Client: The target is the DUF7674 domain-containing protein from Zooshikella ganghwensis: MSQSEFVYKLLSVCGGISSRWAGHLEFWEGEEAGHYNDMAVIVSYVVDSRVNNATDEFEVIFAIVEDAVNSSIRDTSELAIIGFLEGILLVGSHKGLTSKDFNDWLGVASNKSILELEQYFEGNT

The starting antibody Fv, numbered sequentially along each chain, is: VH: EVQLVESGGGLVQPGGSLRLSCAASGFTLKYYVIHWVRQAPGKGLEWVARINVENGGTRYADSVKGRFTISADTSKNTAYLQMNSLRAEDTAVYYCAKLDFYFMYGAFAVWGQGTLVTVSS VL: DIQMTQSPSSLSASVGDRVTITCRASQDLSNGRKNLLAWYQQKPGKAPKLLIYWGWALESGVPSRFSGSGSGTDFTLTISSLQPEDFATYYCQQSRHPPWTFGQGTKVEIK

The predicted pose of the binder on its target:
Amino acid sequence: MSQSEFVYKLLSVCGGISSRWAGHLEFWEGEEAGHYNDMAVIVSYVVDSRVNNATDEFEVIFAIVEDAVNSSIRDTSELAIIGFLEGILLVGSHKGLTSKDFNDWLGVASNKSILELEQYFEGNT
Amino acid sequence: EVQLVESGGGLVQPGGSLRLSCAASGFTLKYYVIHWVRQAPGKGLEWVARINVENGGTRYADSVKGRFTISADTSKNTAYLQMNSLRAEDTAVYYCAKLDFYFMYGAFAVWGQGTLVTVSS
Amino acid sequence: DIQMTQSPSSLSASVGDRVTITCRASQDLSNGRKNLLAWYQQKPGKAPKLLIYWGWALESGVPSRFSGSGSGTDFTLTISSLQPEDFATYYCQQSRHPPWTFGQGTKVEIK
């Protein structure tokens, strides 16, 4: 699964993202935002959904993320870990969330990546 | 802690060149858009340029197009502003800045301390 | 280019005063959901500090006496009870269309 396929697969299961996505595309005025900027919009949507306790889509979203974390394509697994997983920790912290708020949906590889990211952040705080 | 630190400012004659550095710490530059914003002494703020570090996409203010080049070196976690054909009106404090959240759409949450460029005979 | 006009250019006020600064854009700053307008505070010798984004949203760590309002082309920054640390210059900024542009600034001075 390529980085682009990963992003589009997530978009296809984020039923409430279309207004955010349209604003994102308009902001870039036809320029490519890049996969990490694309992922940040998805992360923002997921974090706000968690804050509002609107988690019906999370089982599918985090299953797609788990597949990307396990991808043999390094760029895709990096985007899943740094773009999505680190993204939800960083954005979530501004909203009073921690990794525990996502535990019910994290797959095995995703959870391992979260723990490694948290160890790094603890060492730098 | 997320930080940006500018360096490389100084005194230069008109027509001269100078390269500014924006060193990032607490985050990986590769994933972000970095901006330069300048402020002439006693004046307001002027957006100068941006670089999308992931894909190399750039945009410039008309006042600097063809004279300034923004770039980044991900191995050094540093962005640069190469300033050529400098003019007296380029005299300013130069800040680098980034967004904190992508959904903020161009609000600059993180700024460096600034570096002074003086263009004078 | 979108021109940003602030009013007033300067004002004198006392601690405890309610201060209102306006910002007018030459074009609508809405993207259909949010107004792409930010407010900054700048003290002499310091970098600007983000106060407000989306025209109304308070940045983390900014005191609640700061508020933003308005939509479309007309925006207001309000300081409900001016404190000694609030004497500074304030800028509005649009991010609706590049080049991103700032207002000329409003200097708030002690009376």

Consultant: All structures and binding outcomes here are computed predictions, not measurements.

Client: The first round combines heavy-chain M104E with light-chain N31L and W100Y. M104 has no stable contact, N31 grazes target G23 and E26, and W100 rests on target F27. What would you expect?

Consultant: Expect stronger binding, probably, so this becomes the parent, the design to build on. E104 hydrogen-bonds to target S44, L31 lies against target G23, E26 and F27, and Y100 only brushes F27. The gains likely outweigh that loss, though no replacement earns individual credit.

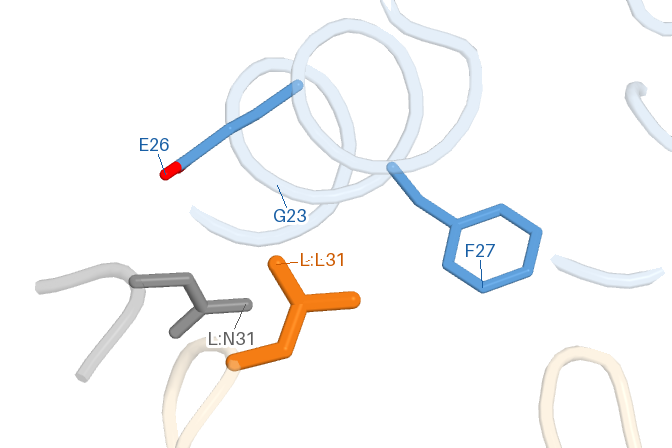
Light-chain N31L, old side chain gray and new orange, with target G23, E26 and F27 in blue. Dashes in these pictures mark polar contacts in a single prediction; the text goes by what most predictions agree on, which may be fewer bonds.

Client: Heavy-chain E54 sits against target G34 and H35, hydrogen-bonding to the H35 side chain and the H35 and Y36 backbone. Is E54D deleterious?

Consultant: Yes, severely so in the prediction. D54 keeps only the H35 backbone bond. Aspartate has the same charge but is one carbon shorter, so reach probably matters.

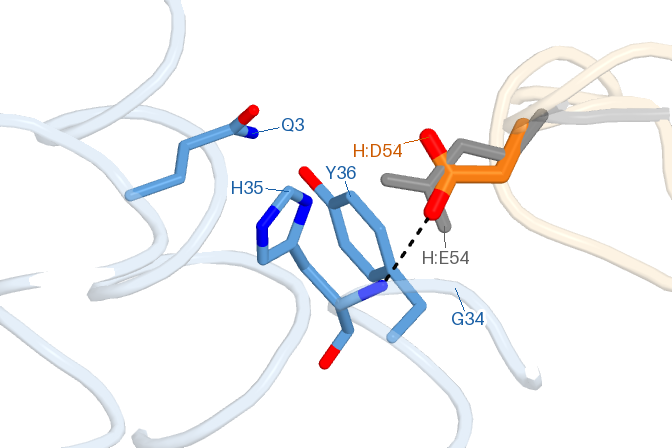
Heavy-chain E54D with target G34, H35 and Y36.

Client: Heavy-chain Y105 hydrogen-bonds to target H24 and leans on H24 and F27. Light-chain S60 and P98 graze target H94 and E29, respectively. Is the Y105A, S60L and P98A variant worse than the parent?

Consultant: Yes, it is predicted to be worse. L60 meets target H94, but neither alanine holds a contact. Losing the tyrosine is a plausible cause, though not isolated here.

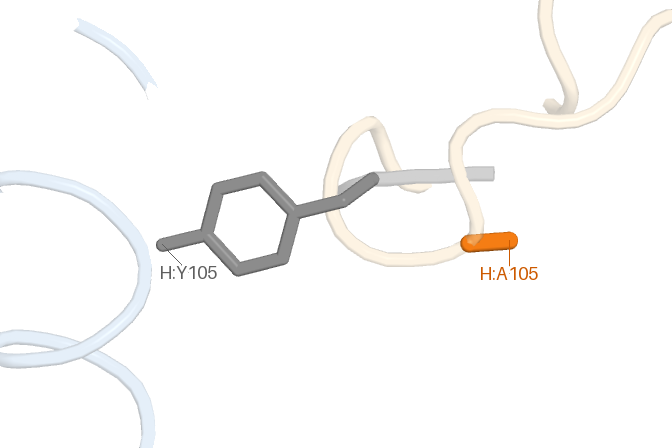
Heavy-chain Y105A, with the old binder overlaid on the new pose.

Client: Heavy-chain E104 bonds to target S44, while light-chain L36 rests on target F27 and light-chain S95 skims it. How does affinity change with E104I, L36R and S95H?

Consultant: Predicted affinity falls sharply. H95 settles against target F27, but I104 and R36 lack lasting contacts. The lost hydrogen bond and leucine packing may both contribute.

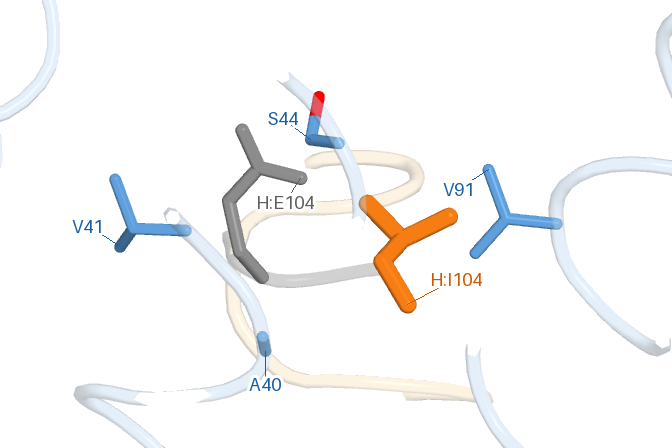
Heavy-chain E104I with target A40, V41, S44 and V91.

Client: Heavy-chain E54 grips the target around H35. What does E54S do?

Consultant: It greatly impairs modelled binding. S54 merely brushes target A33, G34 and N37, and heavy-chain K30 loses its salt bridge to target E78. Serine seems too short to reproduce glutamate's bonds.

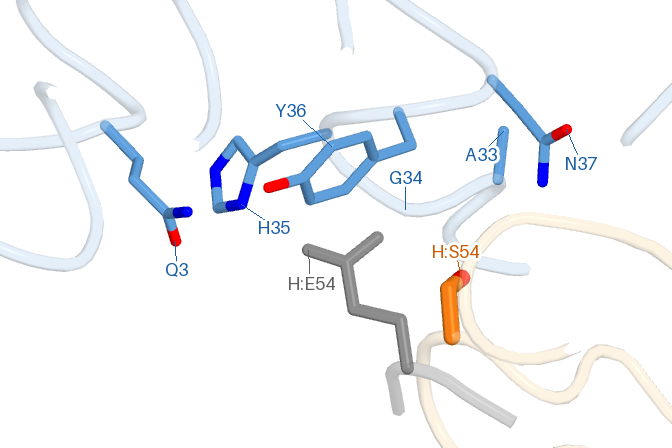
Heavy-chain E54S with target A33, G34, H35, Y36 and N37.

Client: Light-chain G32 has no stable contact. What would you expect from G32N?

Consultant: Expect stronger binding, and this is the new parent. N32 lies against target R20 and hydrogen-bonds to its backbone, probably adding an anchor that glycine cannot supply. Heavy-chain Y102 also gains a backbone bond to target I82.

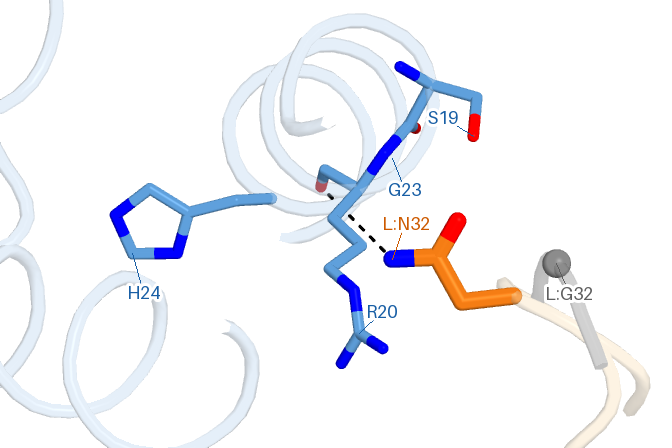
Light-chain G32N with target S19, R20, G23 and H24.

Client: Heavy-chain Y105 bonds to the backbone of target H24 and rests on F27. Is Y105I deleterious?

Consultant: Yes, the predicted damage is large. I105 holds neither contact, suggesting that hydrophobic bulk cannot substitute for tyrosine's ring and hydroxyl.

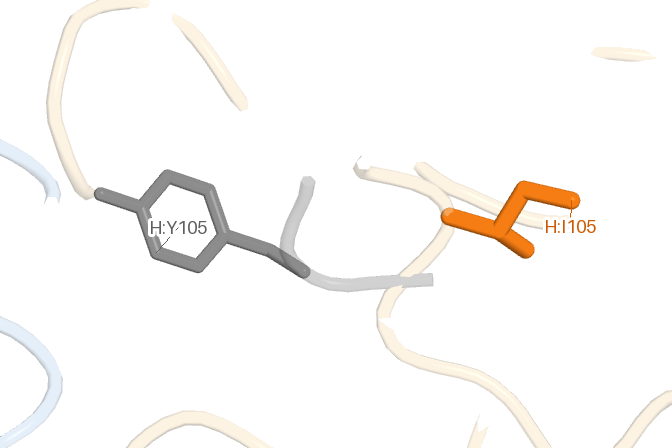
Heavy-chain Y105I, with the old binder overlaid on the new pose.

Client: Light-chain L31 covers target G23, E26 and F27. Is L31D worse than the parent?

Consultant: Yes, far worse in the prediction. D31 only grazes target G23, and the binder's backbone bonds to target R20 and H24 disappear. A carboxylate probably suits neither the nonpolar patch nor the acidic E26.

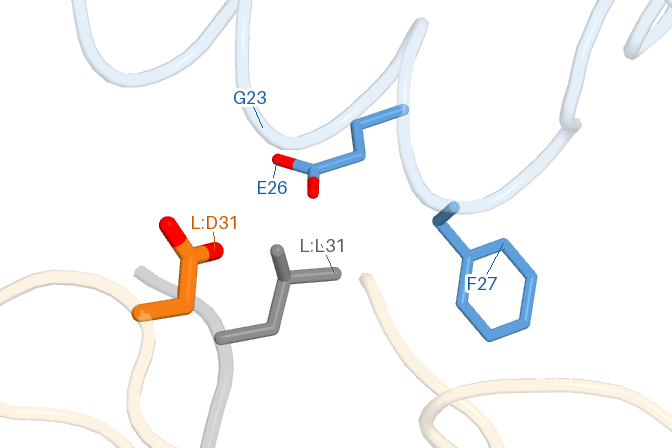
Light-chain L31D with target G23, E26 and F27.

Client: Returning to heavy-chain Y105, which contacts target H24 and F27, how does affinity change with Y105D?

Consultant: Predicted affinity falls. D105 makes no lasting contact, although heavy-chain E104 picks up a bond to target H24. That may cushion the loss of tyrosine.

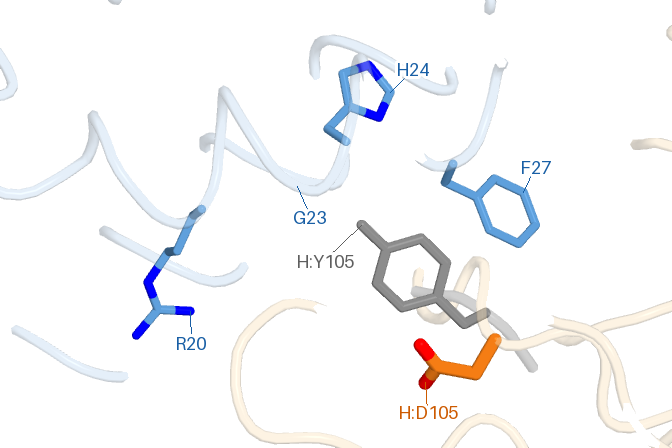
Heavy-chain Y105D with target R20, G23, H24 and F27.

Client: Heavy-chain V33 only skims target W28 and N37. What does V33Y do?

Consultant: It impairs computed binding, even though Y33 presses against target W28 and bonds to the A33 backbone. Heavy-chain R59 loses its packing against target E31, but the contacts do not clearly explain the result.

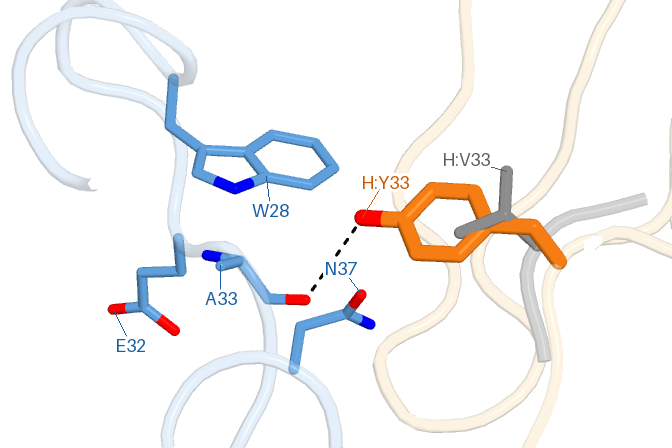
Heavy-chain V33Y with target W28, E32, A33 and N37.

Client: This round combines heavy-chain Y31R and Y102W with light-chain P98R. Y31 rests on target Y36 and I82. Y102 bonds to the backbone of target I82 and covers E86, G87 and L90. P98 grazes target E29. What would you expect?

Consultant: Expect stronger binding, so all three enter the parent. R31 keeps the packing, hydrogen-bonds to target Y36 and takes over the E78 salt bridge from heavy-chain K30. W102 retains tyrosine's contacts. R98 forms a salt bridge with target E29 and bonds to the F27 backbone. Pairing arginines with acidic residues plausibly helps, but the contributions are not separated.

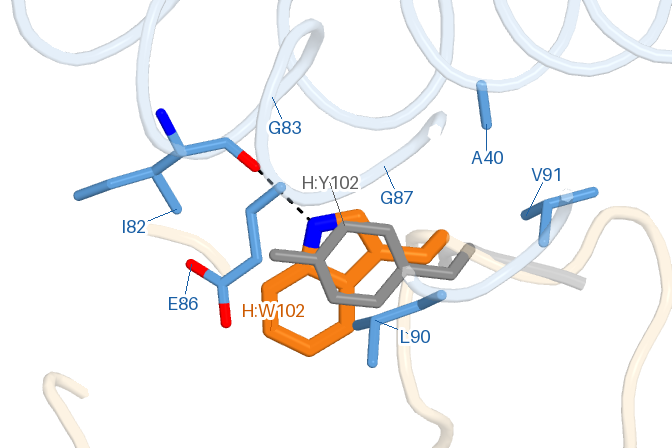
Heavy-chain Y102W with target I82, E86, G87 and L90.

Client: Heavy-chain R31 engages target Y36, E78 and I82, heavy-chain F103 covers target L90, V91 and H94, and light-chain G55 has no stable contact. Are R31Y, F103L and G55A together deleterious?

Consultant: Yes, predicted binding drops steeply. Y31 trades the salt bridge to target E78 for a hydrogen bond, L103 and A55 hold no contacts, and heavy-chain W102 loses its backbone bond. Uncovering the patch beneath F103 may be part of the cost.

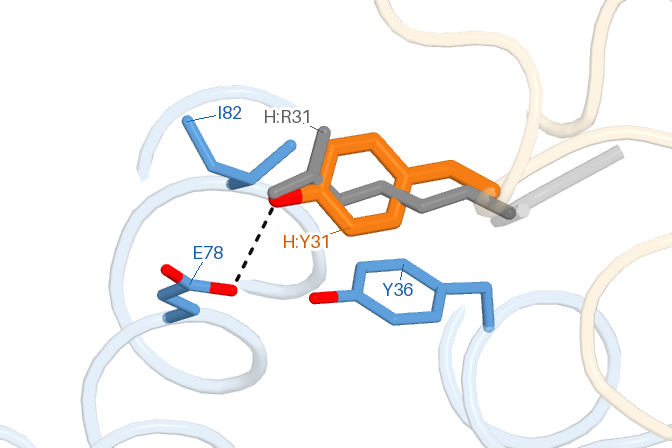
Heavy-chain R31Y with target Y36, E78 and I82.

Client: Heavy-chain R59 forms salt bridges with target E29 and E31. Is R59N worse than the parent?

Consultant: No, they are predicted to be comparable, and the parent stays. N59 hydrogen-bonds to target E31, while light-chain R98 gains a salt bridge there, which probably compensates.

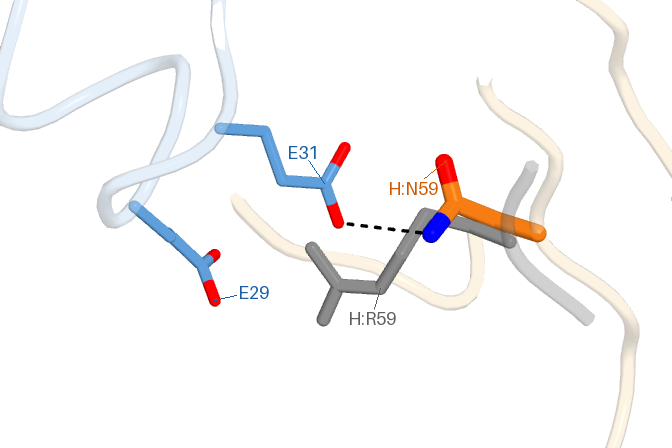
Heavy-chain R59N with target E29 and E31.

Client: Heavy-chain V33 skims target W28 and N37, heavy-chain R59 pairs with target E29 and E31, and light-chain N32 bonds to target R20. How does affinity change with V33A, R59Y and N32L?

Consultant: Predicted affinity falls. The binder's A33 and Y59 lack stable contacts, and L32 lies against target S19, R20 and G23 without the backbone bond. The added packing apparently cannot repay the lost polar contacts.

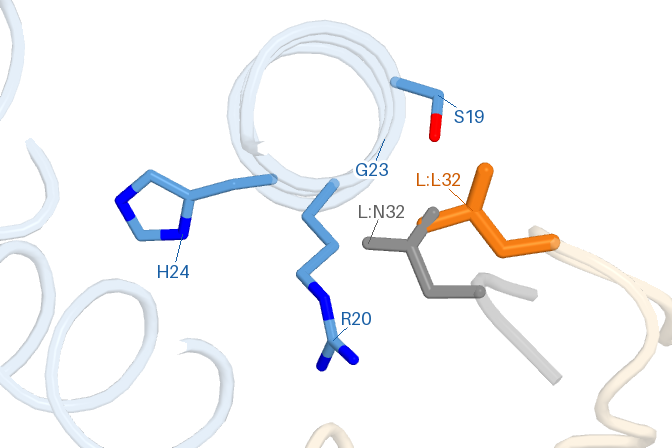
Light-chain N32L with target S19, R20, G23 and H24.

Client: Heavy-chain R31 engages target Y36, E78 and I82, heavy-chain E104 meets target A40, V41 and S44, and heavy-chain Y105 holds target H24 and F27. What do R31Y, E104G and Y105D do together?

Consultant: They impair modelled binding. Y31 touches target Y36 and hydrogen-bonds to E78, G104 loses contact, and D105 keeps only target F27. The cost is probably spread over several lost interactions.

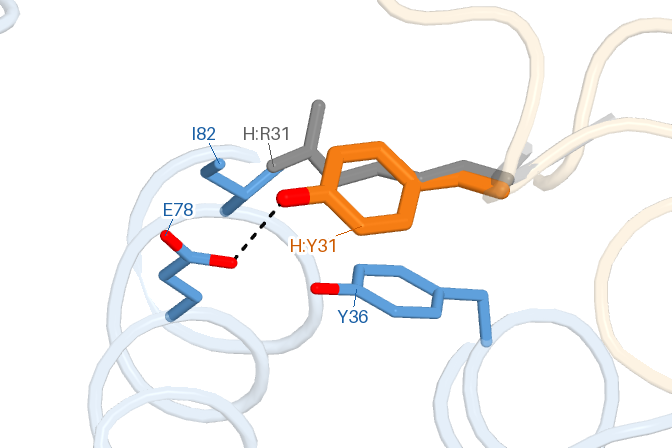
Heavy-chain R31Y with target Y36, E78 and I82.

Client: In this parent, heavy-chain E54 still sits against target G34 and H35 and bonds to H35. What would you expect from E54S?

Consultant: Expect much weaker binding. S54 just brushes target G34, again suggesting that this site needs glutamate's reach.

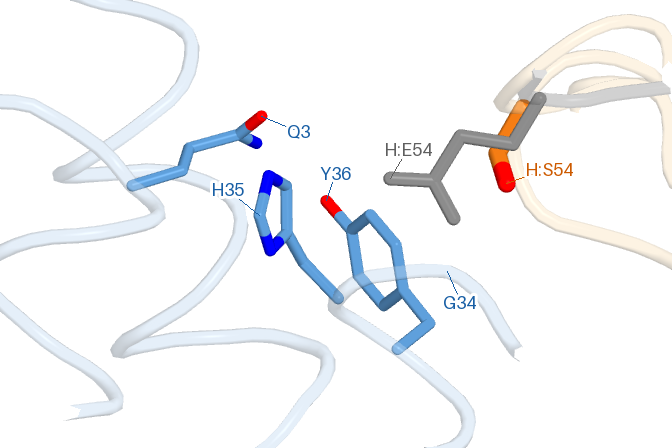
Heavy-chain E54S with target G34, H35 and Y36.

Client: Which design comes out best?

Consultant: The one from round eleven, predicted to bind far better than the start. It carries heavy-chain Y31R, Y102W and M104E, and light-chain N31L, G32N, P98R and W100Y: VH: EVQLVESGGGLVQPGGSLRLSCAASGFTLKRYVIHWVRQAPGKGLEWVARINVENGGTRYADSVKGRFTISADTSKNTAYLQMNSLRAEDTAVYYCAKLDFWFEYGAFAVWGQGTLVTVSS VL: DIQMTQSPSSLSASVGDRVTITCRASQDLSLNRKNLLAWYQQKPGKAPKLLIYWGWALESGVPSRFSGSGSGTDFTLTISSLQPEDFATYYCQQSRHRPYTFGQGTKVEIK

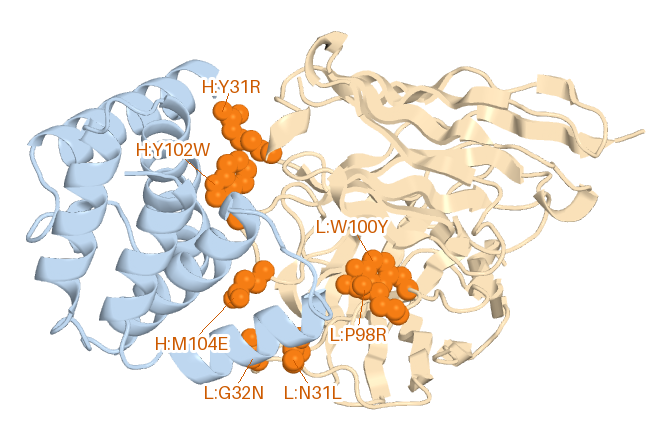
The final complex, target pale blue and binder pale orange, with side chains that differ from the start as orange spheres.

Client: What does this target want from a binder?

Consultant: The predictions most clearly favor heavy-chain E54 reaching target H35, heavy-chain Y105 offering a ring and hydroxyl to target F27 and H24, nonpolar light-chain L31 over target G23 and F27, and light-chain N32 bonding to the backbone of target R20. Single replacements support each.

With less certainty, combined replacements favor arginines at heavy-chain 31 and light-chain 98 facing target E78 and E29, aromatics at heavy-chain 102 and 103 around target L90, heavy-chain E104 at target S44, and light-chain L36 on target F27. Heavy-chain 59 tolerates asparagine with light-chain R98 present.

The predictions argue against shortening heavy-chain E54, removing the ring of heavy-chain Y105, placing aspartate at light-chain 31, or enlarging heavy-chain V33 to tyrosine.